# Substitutions in a nanobody against endoribonuclease YoeB

The starting design was this nanobody: QVQLVESGGGLVQAGGSLRLSCAASGFTSTILTMGWYRQAPGKQRELVAAIFFDGNTKYADFVEGRFTISRGNAKNTVYLQMNSLSVEDTAVYYCATILLNRSHKIDAYWGQGTQVTVSS

Its target was endoribonuclease YoeB: MNKVFTDIAWEDYLYWQTTDKKVLKKIHELIKDIERHGNEGLGKPEPLKYELEGLWSRRITPEHRLIYKFDDENIYILQCRGHYD

Folding the sequences together gives this model.
Amino acid sequence: MNKVFTDIAWEDYLYWQTTDKKVLKKIHELIKDIERHGNEGLGKPEPLKYELEGLWSRRITPEHRLIYKFDDENIYILQCRGHYD
Amino acid sequence: QVQLVESGGGLVQAGGSLRLSCAASGFTSTILTMGWYRQAPGKQRELVAAIFFDGNTKYADFVEGRFTISRGNAKNTVYLQMNSLSVEDTAVYYCATILLNRSHKIDAYWGQGTQVTVSS
Repeated sequence: MNKVFTDIAWEDYLYWQTTDKKVLKKIHELIKDIERHGNEGLGKPEPLKYELEGLWSRRITPEHRLIYKFDDENIYILQCRGHYD
Repeated sequence: QVQLVESGGGLVQAGGSLRLSCAASGFTSTILTMGWYRQAPGKQRELVAAIFFDGNTKYADFVEGRFTISRGNAKNTVYLQMNSLSVEDTAVYYCATILLNRSHKIDAYWGQGTQVTVSS
């Protein structure tokens, strides 16, 4: 499947590449698991609230989430760095 | 700061066409949706059309077949092509955007609106 990063998600990815490669490795693992299992599997997949058509979350760490959507051709990565509030 | 600037409104005869445009700037979060709402005097603001980050579109039932939402080459611009206009389409049309913030919450932003007036 194609991996489609938004501009924000790409900046998040590059941040992890220079900041913490363990987080980056977890992101890769989660993307691979999405390809294999869809919205079931690693990182406690949860749909986002407010009916955001097909947007899902997987846990990277307690503080950070991978926000994504997929269809038959693509995995869209919207964000992969977030803070708890 | 997020800013939305609408243009393309005006006066048109029934059966005519208009093209609205909206440019977004100042955002630092992911744009999920850009779209158009309208509000006629004495009525509630209602969705007209929306386009999502993945290119999917939605239209209100009253629009079917007459209006088309599209994204410009600069993905921060959205257009609404309005054809076969009737007096019932007279309203202020607002551009709106929905962003996904870092806390997994959505933020909504609105333009100032552009008047569309359809005369018989």

Nothing was measured; all structures and outcomes here are computed predictions. Numbering is sequential along each chain, and all substitutions are in the binder.

The nanobody lay across YoeB's strands and neighbouring loops. Its CDR1 touched target Thr6, Leu55 and Leu78, while CDR2 sat by target Lys69 and Tyr76. CDR3 covered target Leu48, Leu52 and Ile67 and made polar contacts with Asp12 and Asp85.

## Step 1: N56H, L100N, R102K, S103R

Binder Asn56 grazed target Lys69, and Leu100 rested on target Leu48, Ile67 and Gln79. Arg102 formed a salt bridge with target Asp12, and Ser103 hydrogen-bonded to target Asp85. Introducing these substitutions brought a predicted decline in binding. No reliable pose emerged; polar asparagine may have suited Leu100's largely nonpolar site poorly.

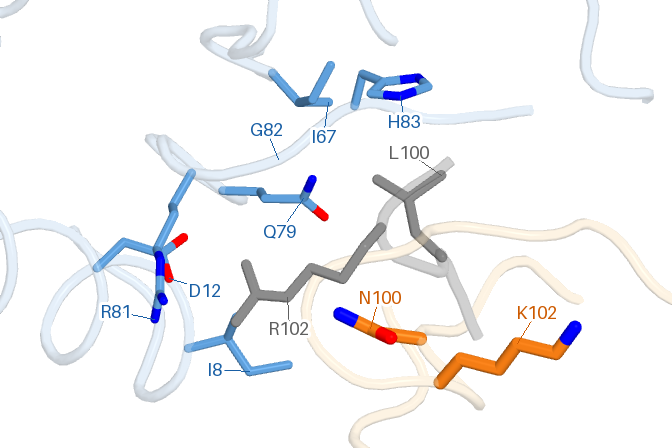
L100N and R102K near target Asp12, Ile67 and Gln79, with old side chains gray, new ones orange and target residues blue. Throughout, dashed lines are the polar contacts of just the one model drawn; some don't hold up in repeat predictions, and the text doesn't count them.

## Step 2: L32N, N101F, R102Q, S103T

In the starting design, Leu32 lay against target Leu55, Asn101 brushed target Gln79, and Arg102 and Ser103 held the target aspartates. With these substitutions applied, contact was expected to weaken greatly. The pose was uncertain, though neutral glutamine could not have kept the salt bridge.

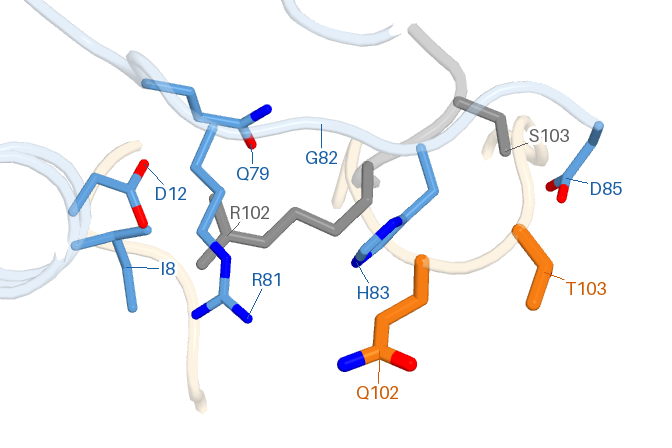
R102Q and S103T laid onto the earlier pose, near target Asp12 and Asp85.

## Step 3: L32N, F53L, K58S, N101D

Binder Phe53 nestled among target Leu55, Lys69, Tyr76 and Leu78, sharing Leu55 with binder Leu32. Lys58 had no steady partner, and Asn101 only grazed the target. Scoring the variant suggested far poorer binding. It had no dependable pose, perhaps because a smaller side chain and a polar one undermined the same hydrophobic patch.

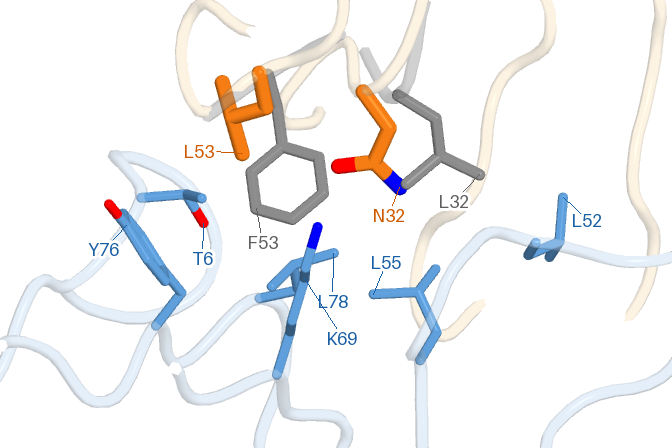
F53L and L32N laid onto the earlier pose, near target Leu55, Tyr76 and Leu78.

## Step 4: D54Y, S103H

Binder Asp54 formed a salt bridge with target Lys69 and leaned on Tyr76; Ser103 bonded to target Asp85. Carrying both substitutions, the modelled complex appeared less stable than the starting one. Its contacts were unresolved, but losing the charge pair was a plausible cost.

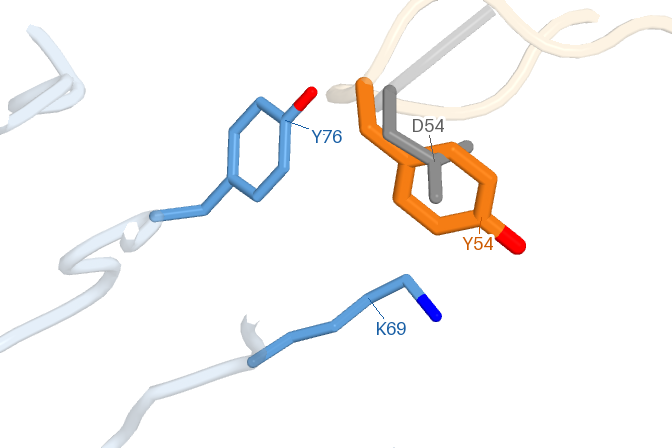
D54Y beside target Lys69 and Tyr76.

## Step 5: F53W, L100I, R102S, I106V

Binder Phe53 and Leu100 covered the target's strands, Arg102 held target Asp12, and Ile106 touched target Tyr50 and Leu52. Bearing these substitutions, the binder was predicted to bind less strongly. It could not be placed reliably, and either the lost charge or the reshaped hydrophobic side chains could have been responsible.

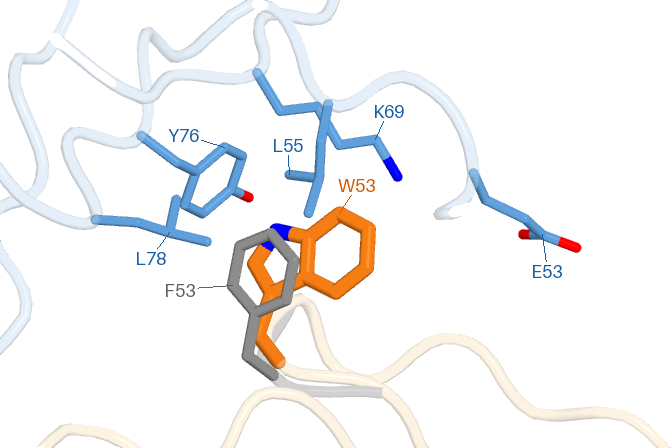
F53W laid onto the earlier pose, near target Leu55, Lys69, Tyr76 and Leu78.

## Step 6: T30V, F52M, H104R, A108Q

Binder Thr30 touched target Thr6 and Leu78, hydrogen-bonding to the latter's backbone. Phe52 met target Glu53, His104 met target Arg65 and Ile67, and Ala108 had no steady partner. Introducing the set gave a predicted improvement in binding, and it became the working design.

Val30 now rested on target Ile8 and Leu78, and Arg104 on target Leu48; Met52 and Gln108 made no lasting contact. Binder Leu100 traded target Leu48 for Leu52, and Ile106 gained target Glu51. Valine plausibly suited its nonpolar neighbours, but no single substitution could be credited.

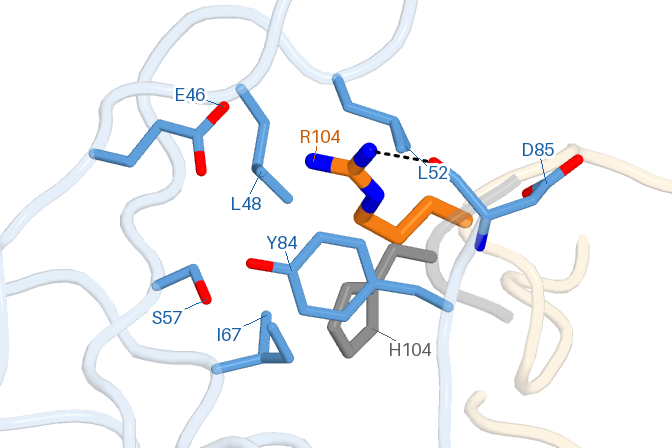
H104R among target Leu48, Ile67 and Tyr84.

## Step 7: L32D, S103D, R104Y, I106T

In the new working design, Leu32 skimmed target Leu52, Leu55 and Leu78, and Ser103 brushed target Tyr84. Arg104 lay on target Leu48, and Ile106 on target Glu51 and Leu52. When these substitutions were applied, contact was predicted to weaken sharply. No clear pose formed, possibly because charged and polar groups faced the target's leucines.

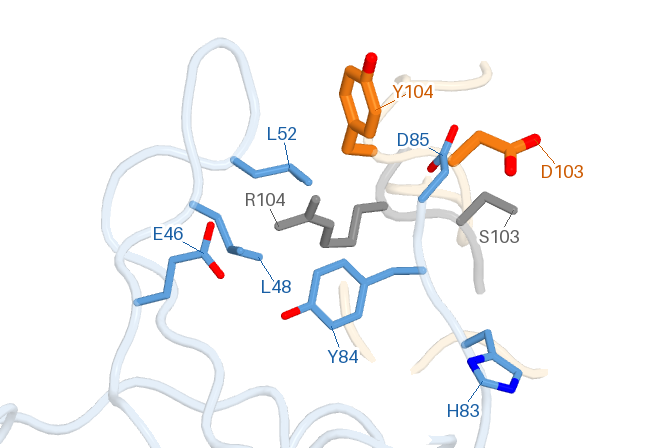
R104Y and S103D laid onto the earlier pose, near target Leu48, Tyr84 and Asp85.

## Step 8: S103D, K105R, D107Y, Q108A

Binder Ser103 lightly touched target Tyr84, while Lys105, Asp107 and Gln108 lacked steady target contacts. Scoring this combination suggested poorer binding. The pose was unsettled and the old contacts explained little, although Asp103 might have been repelled by target Asp85.

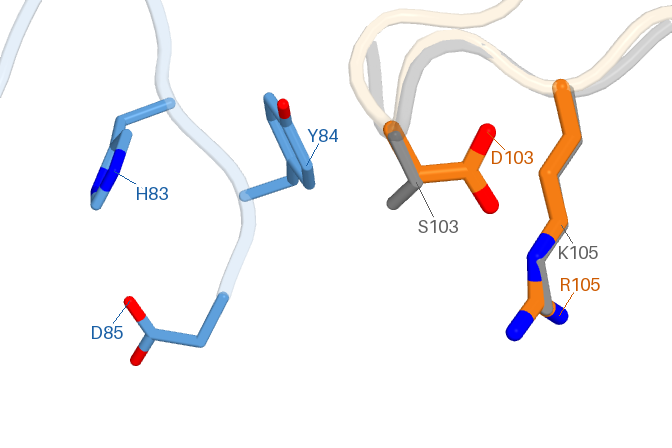
S103D and K105R with target His83, Tyr84 and Asp85.

## Step 9: R102W, D107T

Binder Arg102 paired with target Asp12 and hydrogen-bonded to the backbone of target Arg81; Asp107 had no regular partner. Carrying this pair, the computed complex appeared far less stable than the working design's. No trustworthy pose remained, and the lost salt bridge seemed the likelier cause.

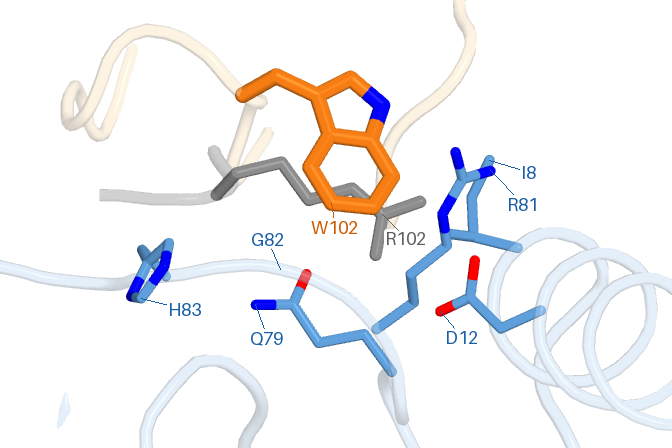
R102W laid onto the earlier pose, near target Asp12 and Arg81.

## Step 10: S29G, V30I, R102Y, S103D

Binder Ser29 grazed target Ile8, Val30 touched target Ile8 and Leu78, Arg102 held target Asp12, and Ser103 brushed target Tyr84. Bearing these substitutions, the binder was expected to bind less strongly.

The pose shifted. Ile30 met target Thr6 and Ile8, Tyr102 also met Ile8, and Gly29 and Asp103 had no steady contacts. Binder Tyr37 gained a hydrogen bond to target Glu51, and Lys58 a salt bridge to target Glu53. These apparently did not make up for Arg102's bonds and the lost CDR3 packing against target Glu51 and Leu52.

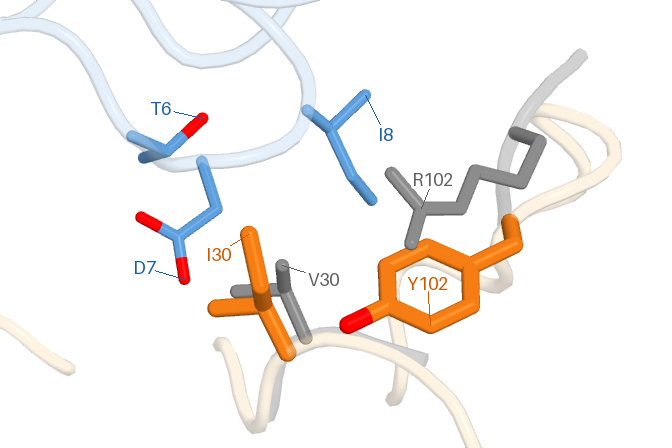
R102Y and V30I near target Thr6 and Ile8, with the old binder laid onto the new pose.

## Step 11: V30T, F53L, N101G, R104H

Binder Val30 and Phe53 shared target Leu78, Asn101 skimmed target Gln79, and Arg104 touched target Leu48. Introducing these substitutions produced a computed decline in binding. The pose was doubtful; partly undoing step 6, removing an aromatic ring or loosening CDR3 with glycine could each have contributed.

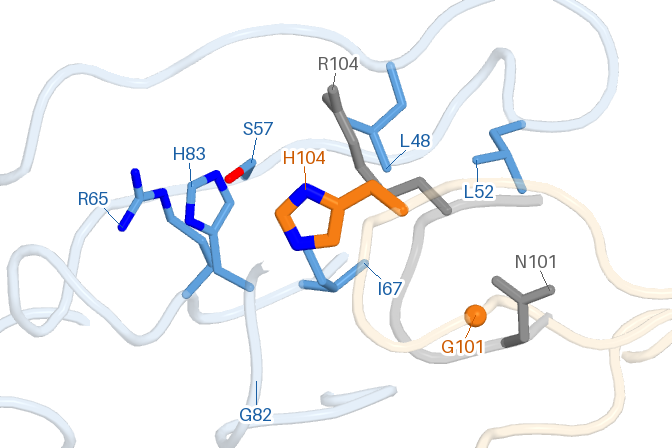
R104H and N101G near target Leu48, Arg65 and His83.

## Step 12: T33L, R102W

Binder Thr33 had no steady contact, whereas Arg102 linked target Asp12 and Arg81. With the pair applied, contact was expected to weaken greatly. No reliable pose was found. The echo of step 9 pointed to the shared R102W, though it was never tried alone.

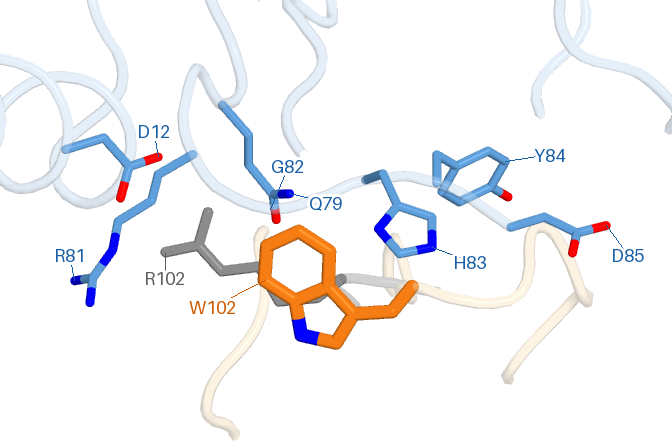
R102W near target Asp12, Arg81 and His83.

## Step 13: S29Q, D54I

Binder Ser29 just reached target Ile8, and Asp54 engaged target Lys69 and Tyr76. Scoring these substitutions suggested much poorer binding. Placement was uncertain, but as in step 4, leaving the lysine without its acidic partner probably mattered.

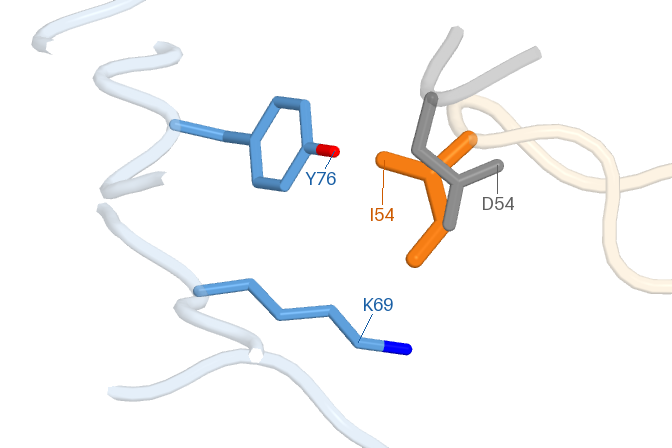
D54I beside target Lys69 and Tyr76.

## Step 14: R104I, K105R

Binder Arg104 rested on target Leu48, and Lys105 had no steady partner. Carrying these substitutions, the modelled complex appeared far more stable than the working design's, and both were carried forward.

Ile104 fitted against target Leu48, Arg65, Ile67 and His83, while Arg105 made no lasting contact. Binder Leu100 gained packing against target Ile67, and backbone hydrogen bonds joined Asn101 to target Gln79 and Arg102 to target His83. Isoleucine probably filled this site without putting a positive charge beside target Arg65, although a contribution from K105R could not be excluded.

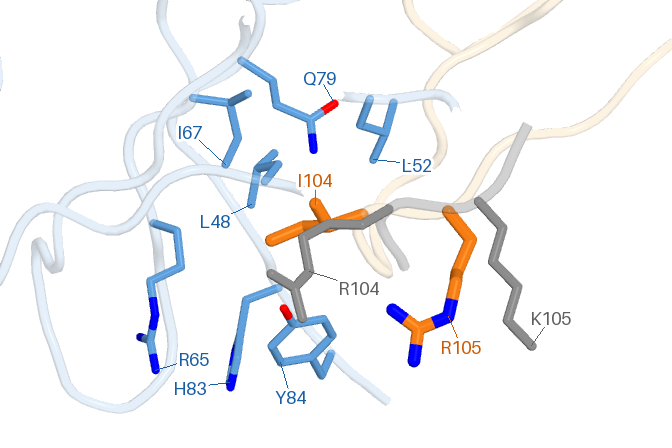
R104I and K105R with target Leu48, Arg65, Ile67 and His83.

## Step 15: L32I, D54E, L100T, I104E

Binder Leu32 skimmed the target's leucines, and Asp54 paired with target Lys69. Leu100 covered target Leu52, Ile67, Leu78 and Gln79, with Ile104 in the adjoining site. Bearing these substitutions, the binder was predicted to bind far less strongly. It lacked a dependable pose, plausibly because threonine and glutamate matched the nonpolar surface around target Ile67 poorly.

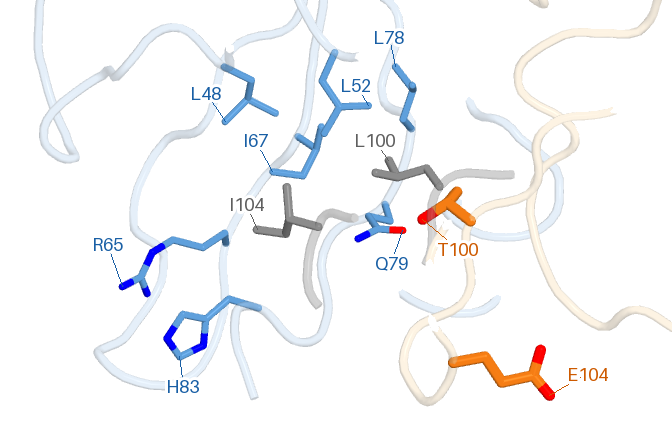
I104E and L100T laid onto the earlier pose, near target Leu48, Leu52 and Ile67.

## Step 16: S29R, N101Q, S103I, R105Y

Binder Asn101 and Ser103 hydrogen-bonded to target Gln79 and Asp85, respectively. Ser29 grazed target Ile8, and Arg105 had no regular contact. Introducing the set led to a steep predicted decline in binding. The new contacts were unresolved; losing serine's hydroxyl or crowding the loop may have hurt.

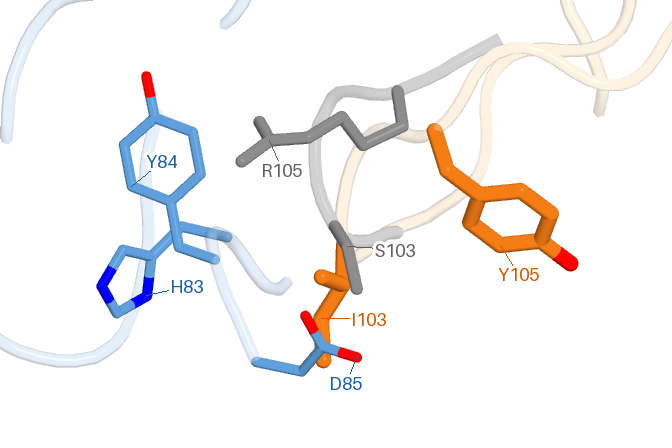
S103I and R105Y laid onto the earlier pose, with target Tyr84 and Asp85.

## Step 17: N56D, N101S, S103D, I104R

Binder Asn56 brushed target Lys69, Asn101 and Ser103 bonded to target Gln79 and Asp85, and Ile104 sat by target Arg65 and Ile67. When these substitutions were applied, contact was predicted to weaken greatly.

Asp56 had no steady partner, Ser101 only grazed target Gln79, and Asp103 lay on target Tyr84. Arg104 touched target Leu48 and Tyr84 and hydrogen-bonded to Ser57, but brought its charge close to target Arg65. Binder Leu100 lost target Ile67, Leu78 and Gln79. Repulsion and lost packing likely outweighed the new bond.

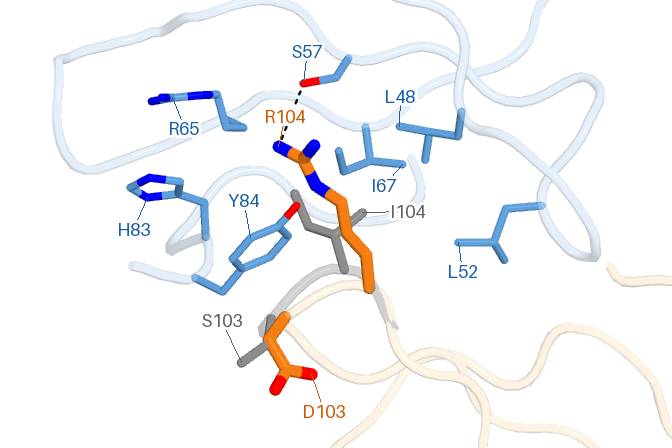
I104R and S103D near target Leu48, Ser57, Arg65 and Tyr84.

## Step 18: R102Y, S103Q, R105Y, I106H

Binder Arg102 bonded to target Asp12, Arg81 and His83, and Ser103 to target Asp85. Ile106 touched target Glu51 and Leu52, while Arg105 lacked a steady partner. Scoring the variant suggested far poorer binding. No clear pose emerged, perhaps because CDR3's polar anchors and packing were disturbed together.

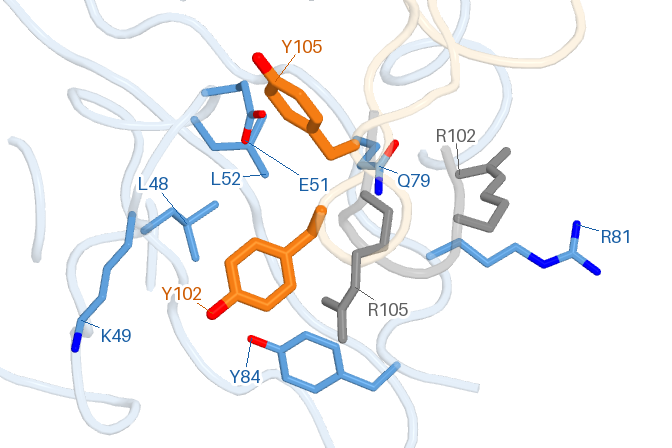
R102Y and R105Y laid onto the earlier pose, with target Glu51, Leu52 and Arg81.

## The final design and what YoeB wants from a binder

The best design came from step 14 and was predicted to bind far better than the start. It carried T30V, F52M, H104I, K105R and A108Q.

Its sequence was: QVQLVESGGGLVQAGGSLRLSCAASGFTSVILTMGWYRQAPGKQRELVAAIMFDGNTKYADFVEGRFTISRGNAKNTVYLQMNSLSVEDTAVYYCATILLNRSIRIDQYWGQGTQVTVSS

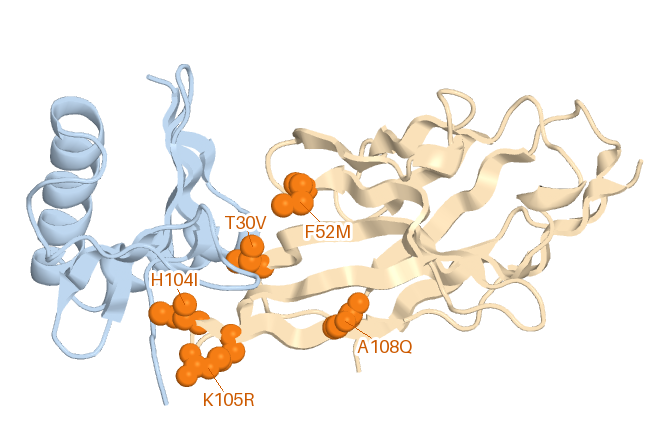
The final complex, with the target pale blue, the binder pale orange and side chains differing from the start as orange spheres.

The predictions favored aliphatic side chains at binder positions 100, 104 and 106, covering target Leu48, Leu52 and Ile67, with isoleucine the best residue tried at 104. Aromatic Phe53 and small, nonpolar Val30 extended the binder's packing around target Leu78. The favored polar anchors were Arg102 against target Asp12, Asp54 against target Lys69 and Ser103 against target Asp85, supported by backbone hydrogen bonds from CDR3.

The predictions argued against replacing those anchors, putting polar residues at binder positions 32, 100 or 106, or exchanging Ile104 for a residue of either charge. Because substitutions always came in groups, each of these preferences remains an inference.